# Fitting a nanobody to a Ferrimonas HU protein

A surface that mixes charged side chains, nonpolar patches and exposed backbone is awkward to bind, because a partner must cover the oily parts while compensating the polar groups for the water they lose. That was the problem posed by this site on an HU family DNA-binding protein from Ferrimonas. The binder was a 122-residue nanobody.

Target sequence: MNRTQLIKRMAQLSDLPQTTCKATLTQLEAVICKALHEGETVYLPKLGVFEIRHHLPRSGRNPQTGAEIQIPLRTVAAFKPASQLKQAVSG

Starting nanobody: QVQLQESGGGLVQAGGSLRLSCAASGRTDSILLMGWFRQAPGKEREFVAAVQWRTGTTYNADSVKGRFTISRDNAKNTVSLQMNSLKPEDTAVYYCAAVDRDKLPEGGVHYWGQGTQVTVSS

Here is the predicted structure of the unmutated complex.
Amino acid sequence: MNRTQLIKRMAQLSDLPQTTCKATLTQLEAVICKALHEGETVYLPKLGVFEIRHHLPRSGRNPQTGAEIQIPLRTVAAFKPASQLKQAVSG
Amino acid sequence: QVQLQESGGGLVQAGGSLRLSCAASGRTDSILLMGWFRQAPGKEREFVAAVQWRTGTTYNADSVKGRFTISRDNAKNTVSLQMNSLKPEDTAVYYCAAVDRDKLPEGGVHYWGQGTQVTVSS
């Protein structure tokens, strides 16, 4: 299911125009992106959490030389599925 | 253009406590994470603790978990490290560190303080 098909299903289930559903989805995407840019967390109770994660620095090994290397701190966008979303897969 | 200034280092006996503080100045509105690293003589700089600025989520290295507590004061752009039950192996220069969202995706720490010496005598 692509984005266009998702919008059509949202409109069908809500009895709203597709244009309304498209505009609302576009703003949801923008709000999530801006929130994560600012270091905030976005919680959707039935789906999960959009957040920033900081992967702490650690020592590793260069697999080609065996030398100890430093793996730096990394900051990434992440999604943590809610239990309800995980259960939807199971049935 | 962020400047970090540490304070609170010193000499303390084993089992004692010490509180470090770090004030951020300059363009601080883009800071995502602030925290502490340390470097003992002849060793590599290692992570100690950090706090995510907007959420308050804290991170601690295993070696200091339960003994060190990081806290933030958003109004003063300050992080503090409460160090309890200090051991001689905690002796190091402690560096304030910050991650700037405007420098991503560049990895690592983007700003460092000058460091403050912590010495724990037996």

All structures and binding changes described here were computed, and none was observed experimentally. Residues are numbered sequentially along each chain, without an antibody numbering scheme.

The site ran from target H37 and E38, at the end of a helix, through the G39–T41 loop to the strand and loop residues I52–P57 and Q70–T75. Each design was made from and compared with the best so far, called the reference, which at first was the starting nanobody.

## 1. R54Y

With R54Y in CDR2, the nanobody was predicted to bind less well. R54 had formed a salt bridge with target E40, hydrogen-bonded to the E38 backbone and lain against E38, G39 and E40. The variant could not be placed reliably, but a neutral tyrosine presumably suited this acidic patch less well.

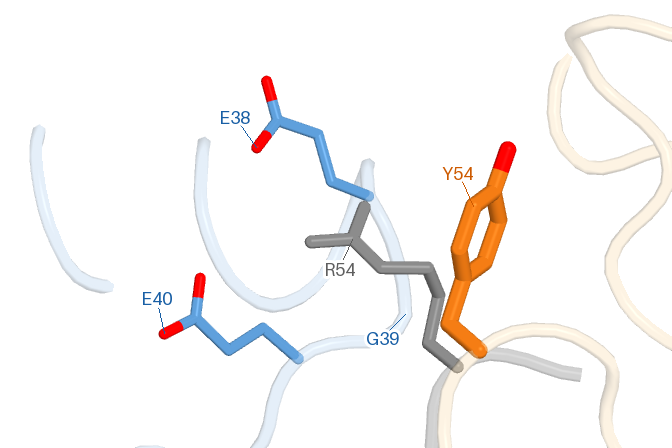
R54Y is shown beside target E38, G39 and E40, with the old side chain gray, the new one orange and target residues blue. Throughout, dashed lines are the polar contacts of just the one model drawn; a bond that most other predictions lack is treated as absent in the text.

## 2. R54K + G108S

R54K + G108S likely made a looser binder, according to the prediction, and its position was uncertain. Lysine kept the charge that faced target E40 but offered fewer hydrogen-bond donors. Serine added a side chain where CDR3 had paired backbone to backbone with target L73. Either could have been responsible.

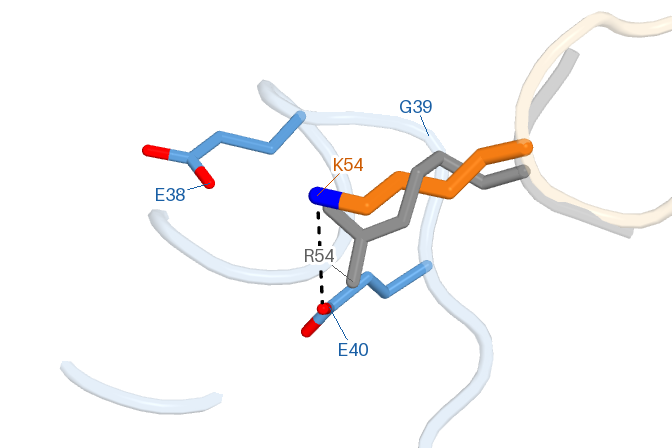
R54K is shown with target E38, G39 and E40.

## 3. R101Y + G108L

The CDR3 pair R101Y + G108L weakened the predicted affinity. R101 had rested against target H37 and E38 and formed a salt bridge with E38, which tyrosine could not do. Leucine added bulk at the backbone bond to target L73. No dependable binding geometry emerged, and the two effects could not be separated.

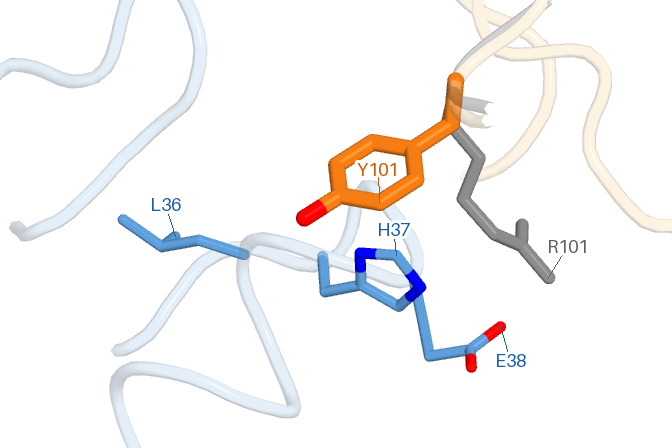
R101Y, laid onto the earlier design's pose, is shown with target L36, H37 and E38.

## 4. L32K

For L32K in CDR1, the computed verdict was much worse. L32 had only grazed target H37, E38, G39, I52 and T75, and the variant had no trustworthy placement. Those faint contacts hardly explained so large a loss, although lysine may have carried a charge into a partly buried space.

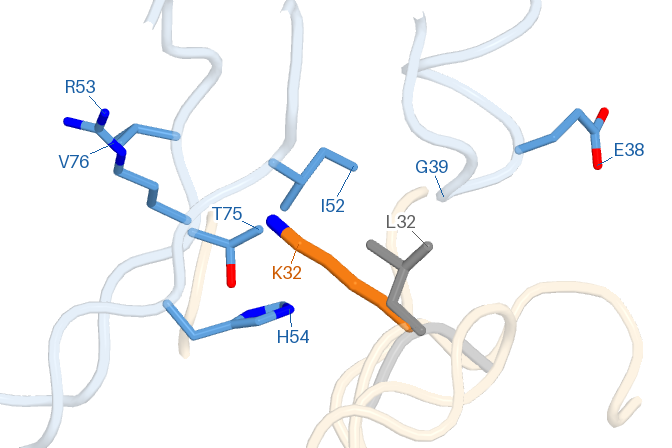
L32K, laid onto the earlier design's pose, is shown with target residues including E38, I52, H54 and T75.

## 5. V99I

Once V99I was made in CDR3, the nanobody was expected to grip about as tightly as the reference. Both side chains packed against target L73. Elsewhere, the salt bridge from R101 to target E38 disappeared, as did a close approach of like charges between binder E44 and target E68. These changes may have offset each other, and valine was retained.

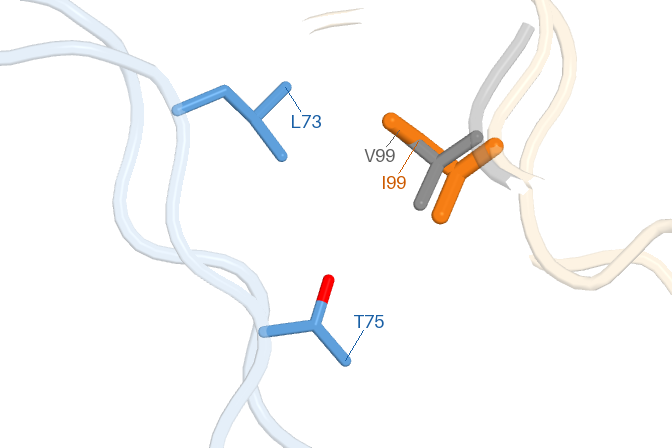
V99I is shown with target L73 and T75.

## 6. Y59W

With Y59W in CDR2, the modelled nanobody bound less well. Y59 had lain against target H54 and L56, whereas the tryptophan variant found no convincing arrangement. The larger ring system may have fitted this surface poorly, despite remaining aromatic.

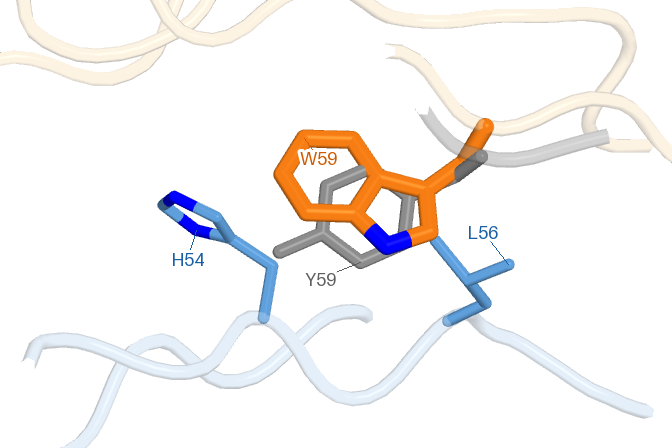
Y59W is shown with target H54 and L56.

## 7. L32S + R54D

L32S + R54D made a much looser binder in the prediction, with no reliable placement. Aspartate replaced the salt-bridging arginine with a negative charge beside target E38 and E40, so repulsion was a reasonable suspect. Serine also removed most of a nonpolar side chain near target I52, and its share was unknown.

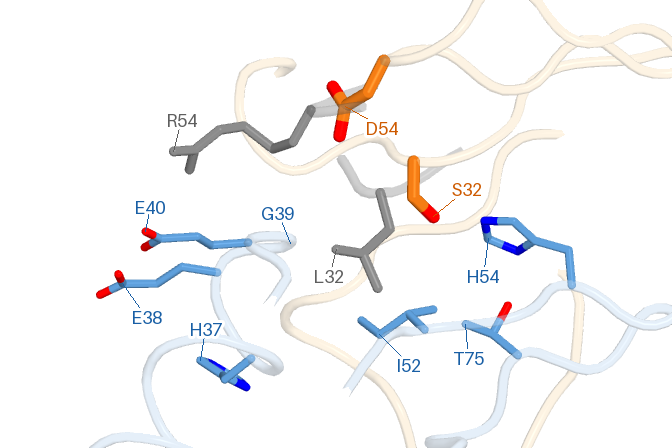
L32S and R54D are shown with target residues including E38, G39, E40 and I52.

## 8. G108R

G108R reduced the predicted affinity and left the binding geometry uncertain. The glycine's backbone had hydrogen-bonded to that of target L73. Arginine could in principle make the same bond, so the likelier difficulty was crowding or the loss of glycine's conformational freedom.

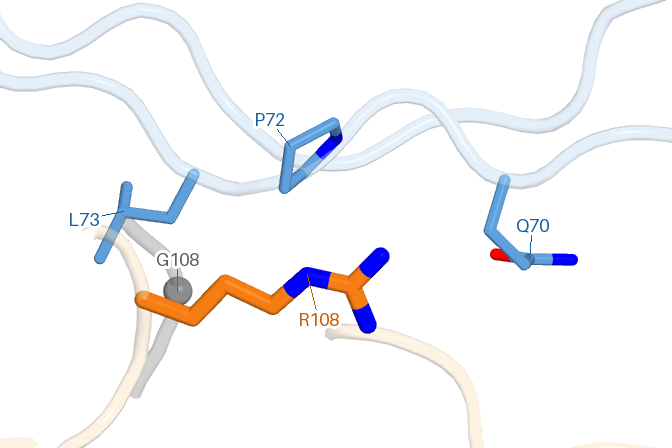
G108R is shown with target Q70, P72 and L73.

## 9. L33M + R101H

L33M + R101H was computed to be much worse, and the complex was poorly defined. In CDR1, a more flexible methionine replaced the leucine packed against target H54. In CDR3, a shorter and mostly neutral histidine replaced the arginine paired with target E38. Both could have contributed.

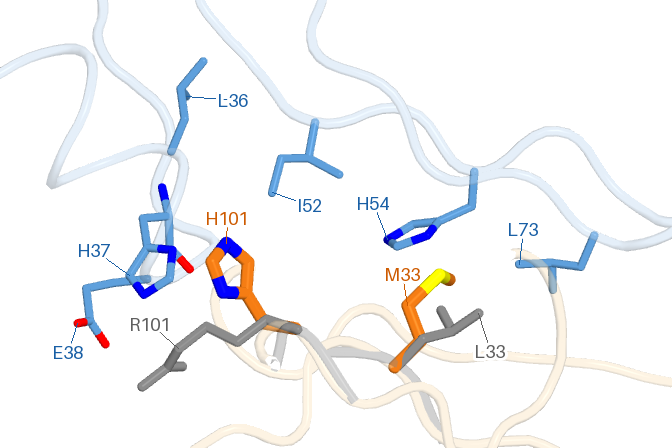
L33M and R101H, laid onto the earlier design's pose, are shown with target residues including H37, E38, H54 and L73.

## 10. L33P + Y59L

After L33P + Y59L, the expected grip was far looser. Both original residues had touched target H54, and Y59 had also covered L56. Proline may have distorted CDR1, while leucine gave up an aromatic ring and a hydroxyl, but no credible structure was available to check either idea.

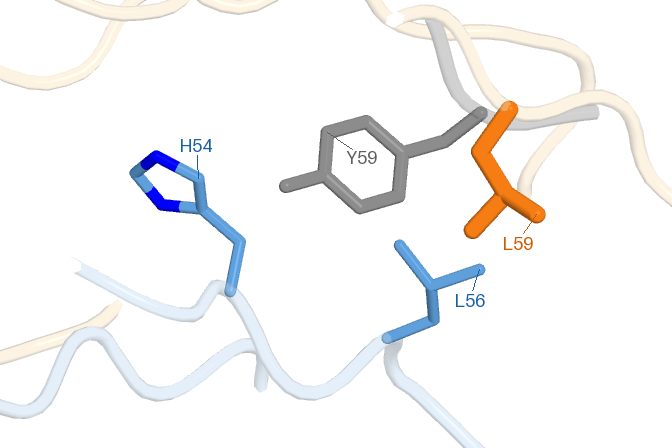
Y59L, laid onto the earlier design's pose, is shown with target H54 and L56.

## 11. L32V

With L32V, the nanobody was predicted to bind less well and could not be positioned with confidence. Valine was nonpolar, like the leucine that had brushed target I52 and its neighbours, but shorter and branched nearer the backbone. Together with L32K, this suggested that shape mattered here as well as polarity.

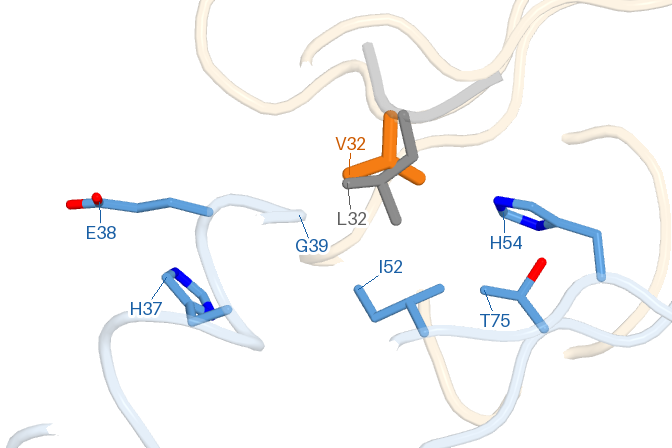
L32V is shown with target residues including H37, I52, H54 and T75.

## 12. T55A

T55A in CDR2 made a tighter binder in the prediction and became the reference. Threonine and alanine both only skimmed target G39 and T41, so the contact changes lay elsewhere. Binder Q52 traded a hydrogen bond to the target G39 backbone for one to the I52 backbone. Y59 gained a bond to the target H54 backbone and R101 gained one to target H37, while R54 lost its bond to the target E38 backbone. The smaller side chain may have let CDR2 settle differently.

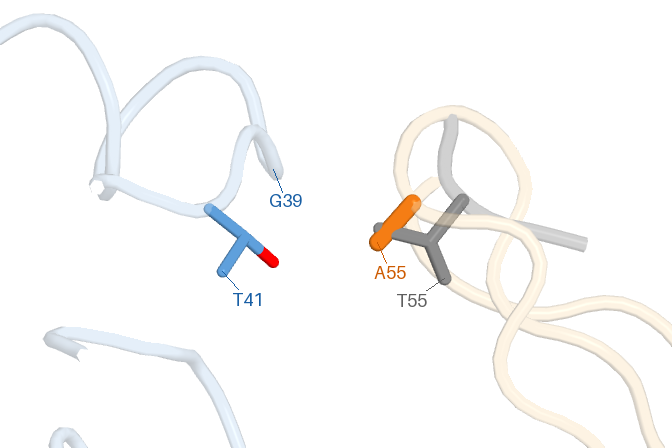
T55A is shown with target G39 and T41.

## 13. W53R + R101K

W53R + R101K improved the predicted affinity, and both substitutions were carried forward. Position 53, in CDR2, made no lasting target contact with either side chain. In the reference, R101 had touched and hydrogen-bonded to target H37. K101 lacked that bond but packed against both H37 and E38 and formed a salt bridge with E38. This was a plausible source of the gain, though neither substitution was tested alone.

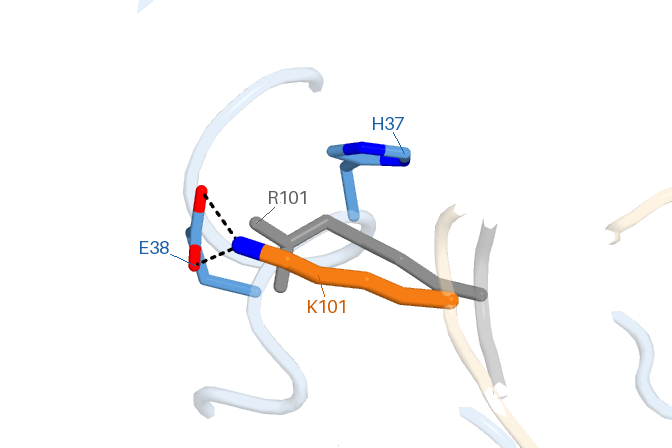
R101K is shown with target H37 and E38.

## 14. L104N

For L104N in CDR3, the computed verdict was better, and this design became the reference. L104 had packed against target T75, whereas asparagine made no persistent contact. However, binder P105 gained a backbone-to-backbone hydrogen bond with T75, and both D102 and the K101 backbone gained bonds to target H37. Giving up one packing contact apparently allowed the loop to make several polar ones.

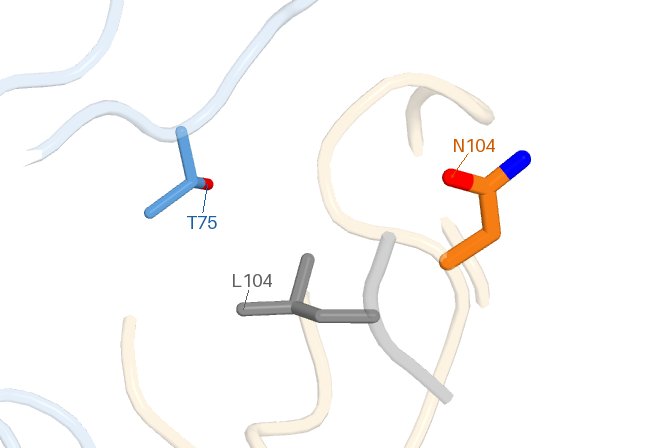
L104N is shown with target T75.

## 15. Q52I + D102R

Once Q52I + D102R was made, the predicted grip was far looser than that of the reference, with no secure placement. In CDR2, Q52 had hydrogen-bonded to the target I52 backbone and packed against H54. In CDR3, D102 had bonded to target H37. One substitution removed an amide and the other reversed a charge, so either was a possible cause.

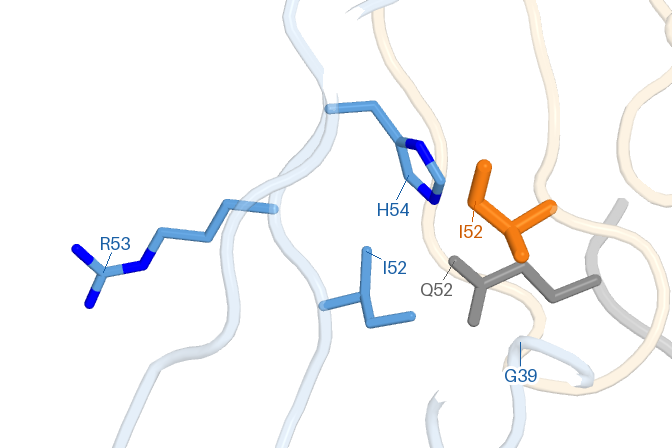
Q52I is shown with target G39, I52, R53 and H54.

## 16. Q52I

With Q52I alone, the nanobody was predicted to bind much less well and again lacked a reliable position. This substitution was therefore sufficient for a large loss, leaving the effect of D102R unresolved. The isoleucine side chain could not hydrogen-bond to the target I52 backbone and may have left a polar group buried without a partner.

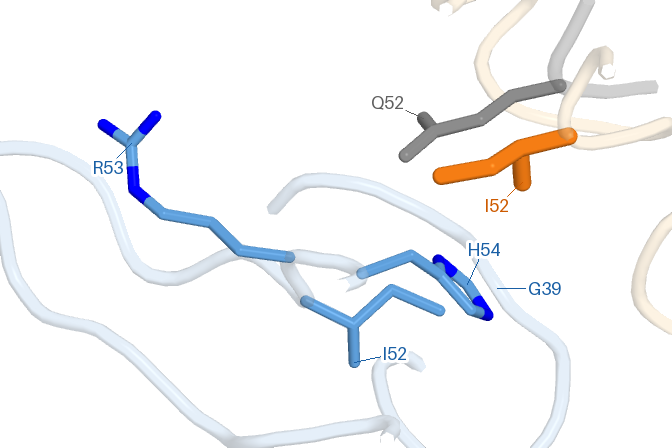
Q52I is shown against target G39 and I52–H54.

## 17. G108V

G108V made a far looser binder in the model. The backbone bond to target L73 gave way to a glancing contact. P105 also lost its backbone bond to target T75, K101 its backbone bond to target H37, and R54 its packing on target G39. The branched side chain probably pushed CDR3 out of place, consistent with the poorer predictions for every design that replaced this glycine.

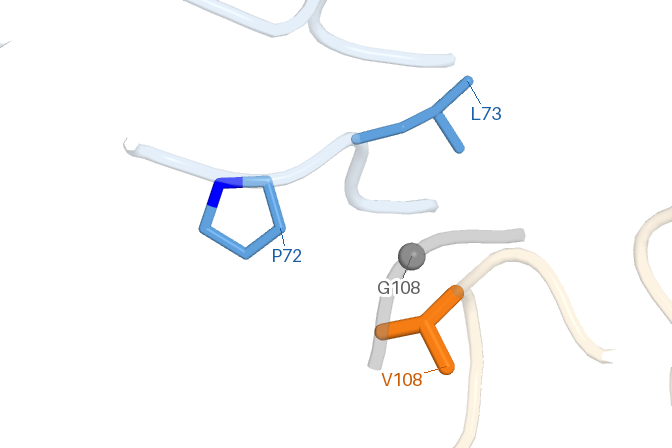
G108V is shown with target P72 and L73.

## 18. G107W

G107W in CDR3 weakened the predicted affinity. Glycine had only brushed target L73, and tryptophan touched P72 and L73 just as lightly. These contacts did not explain the loss, though the bulky residue may have restricted the loop beside G108.

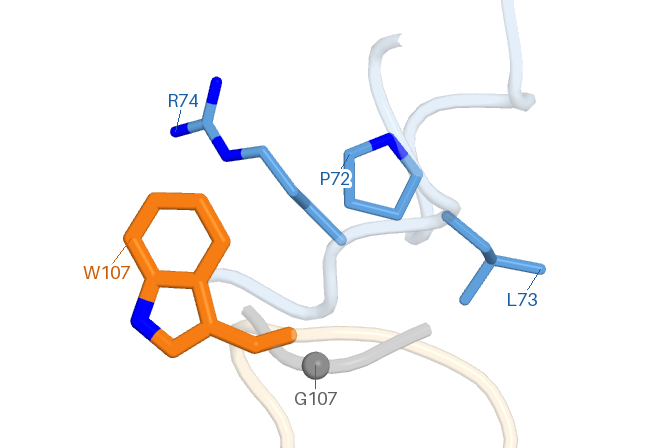
G107W is shown with target P72, L73 and R74.

## 19. K101H

For K101H, the computed verdict was much worse. Histidine still touched and hydrogen-bonded to target H37, but the packing and salt bridge with E38 were gone, as was the bond from binder D102 to H37. The tyrosine and histidine designs at this position were all consistent with a preference for a long, positively charged side chain.

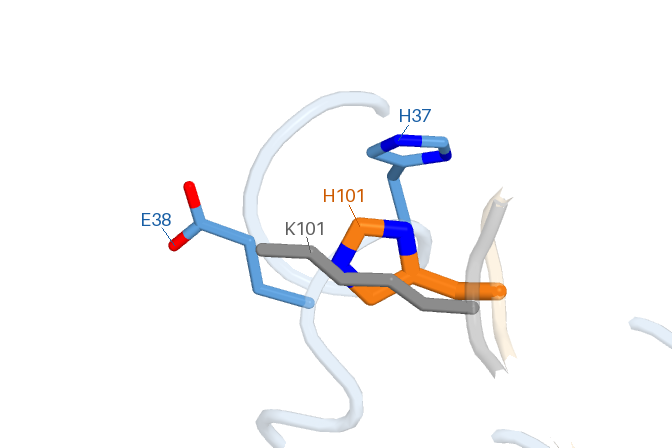
K101H is shown with target H37 and E38.

## The resulting design

The best design was number 14, carrying W53R + T55A + R101K + L104N. It was predicted to bind far better than the starting nanobody, with moderate confidence in the modelled interface.

Final nanobody: QVQLQESGGGLVQAGGSLRLSCAASGRTDSILLMGWFRQAPGKEREFVAAVQRRAGTTYNADSVKGRFTISRDNAKNTVSLQMNSLKPEDTAVYYCAAVDKDKNPEGGVHYWGQGTQVTVSS

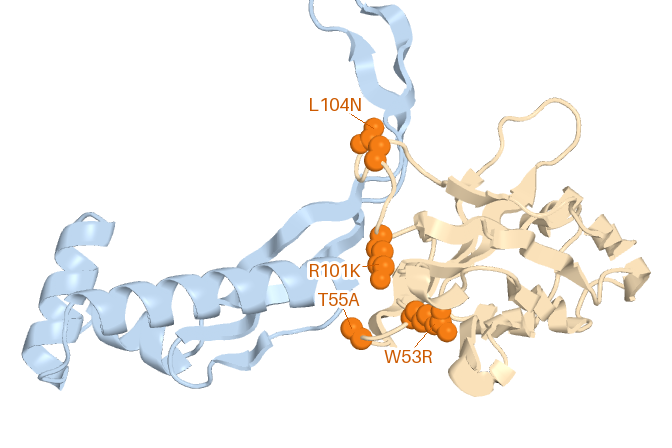
The final complex is shown with the target pale blue, the binder pale orange and the side chains that differ from the start as orange spheres.

## What the predictions favored

At the target's acidic patch, the predictions favored long, positive side chains, with binder R54 facing E40 and K101 facing E38. Target H37 accepted further polar contacts, bonding to binder D102 and the K101 backbone.

Exposed target backbone called for hydrogen-bond partners. Binder Q52 met target I52 and Y59 met H54, while the backbones of P105 and G108 paired with T75 and L73. Alanine at binder position 55 and asparagine at 104 seemed to help indirectly, by letting their neighbours form such bonds.

Nonpolar packing completed the interface, with binder L32 on target I52, L33 on H54 and L73, and Y59 on H54 and L56. In the framework, F37 and F47 covered target P57, F47 also touched L56, and E44 bonded to Q70, although none of these three was varied.

The predictions argued against replacing the positive residues at binder positions 54 and 101 with neutral or acidic ones, putting a nonpolar residue at 52, exchanging L32, enlarging Y59, or adding bulk at G107 and G108. Overall, they favored complementary charge and loops that could lie close against the target's backbone.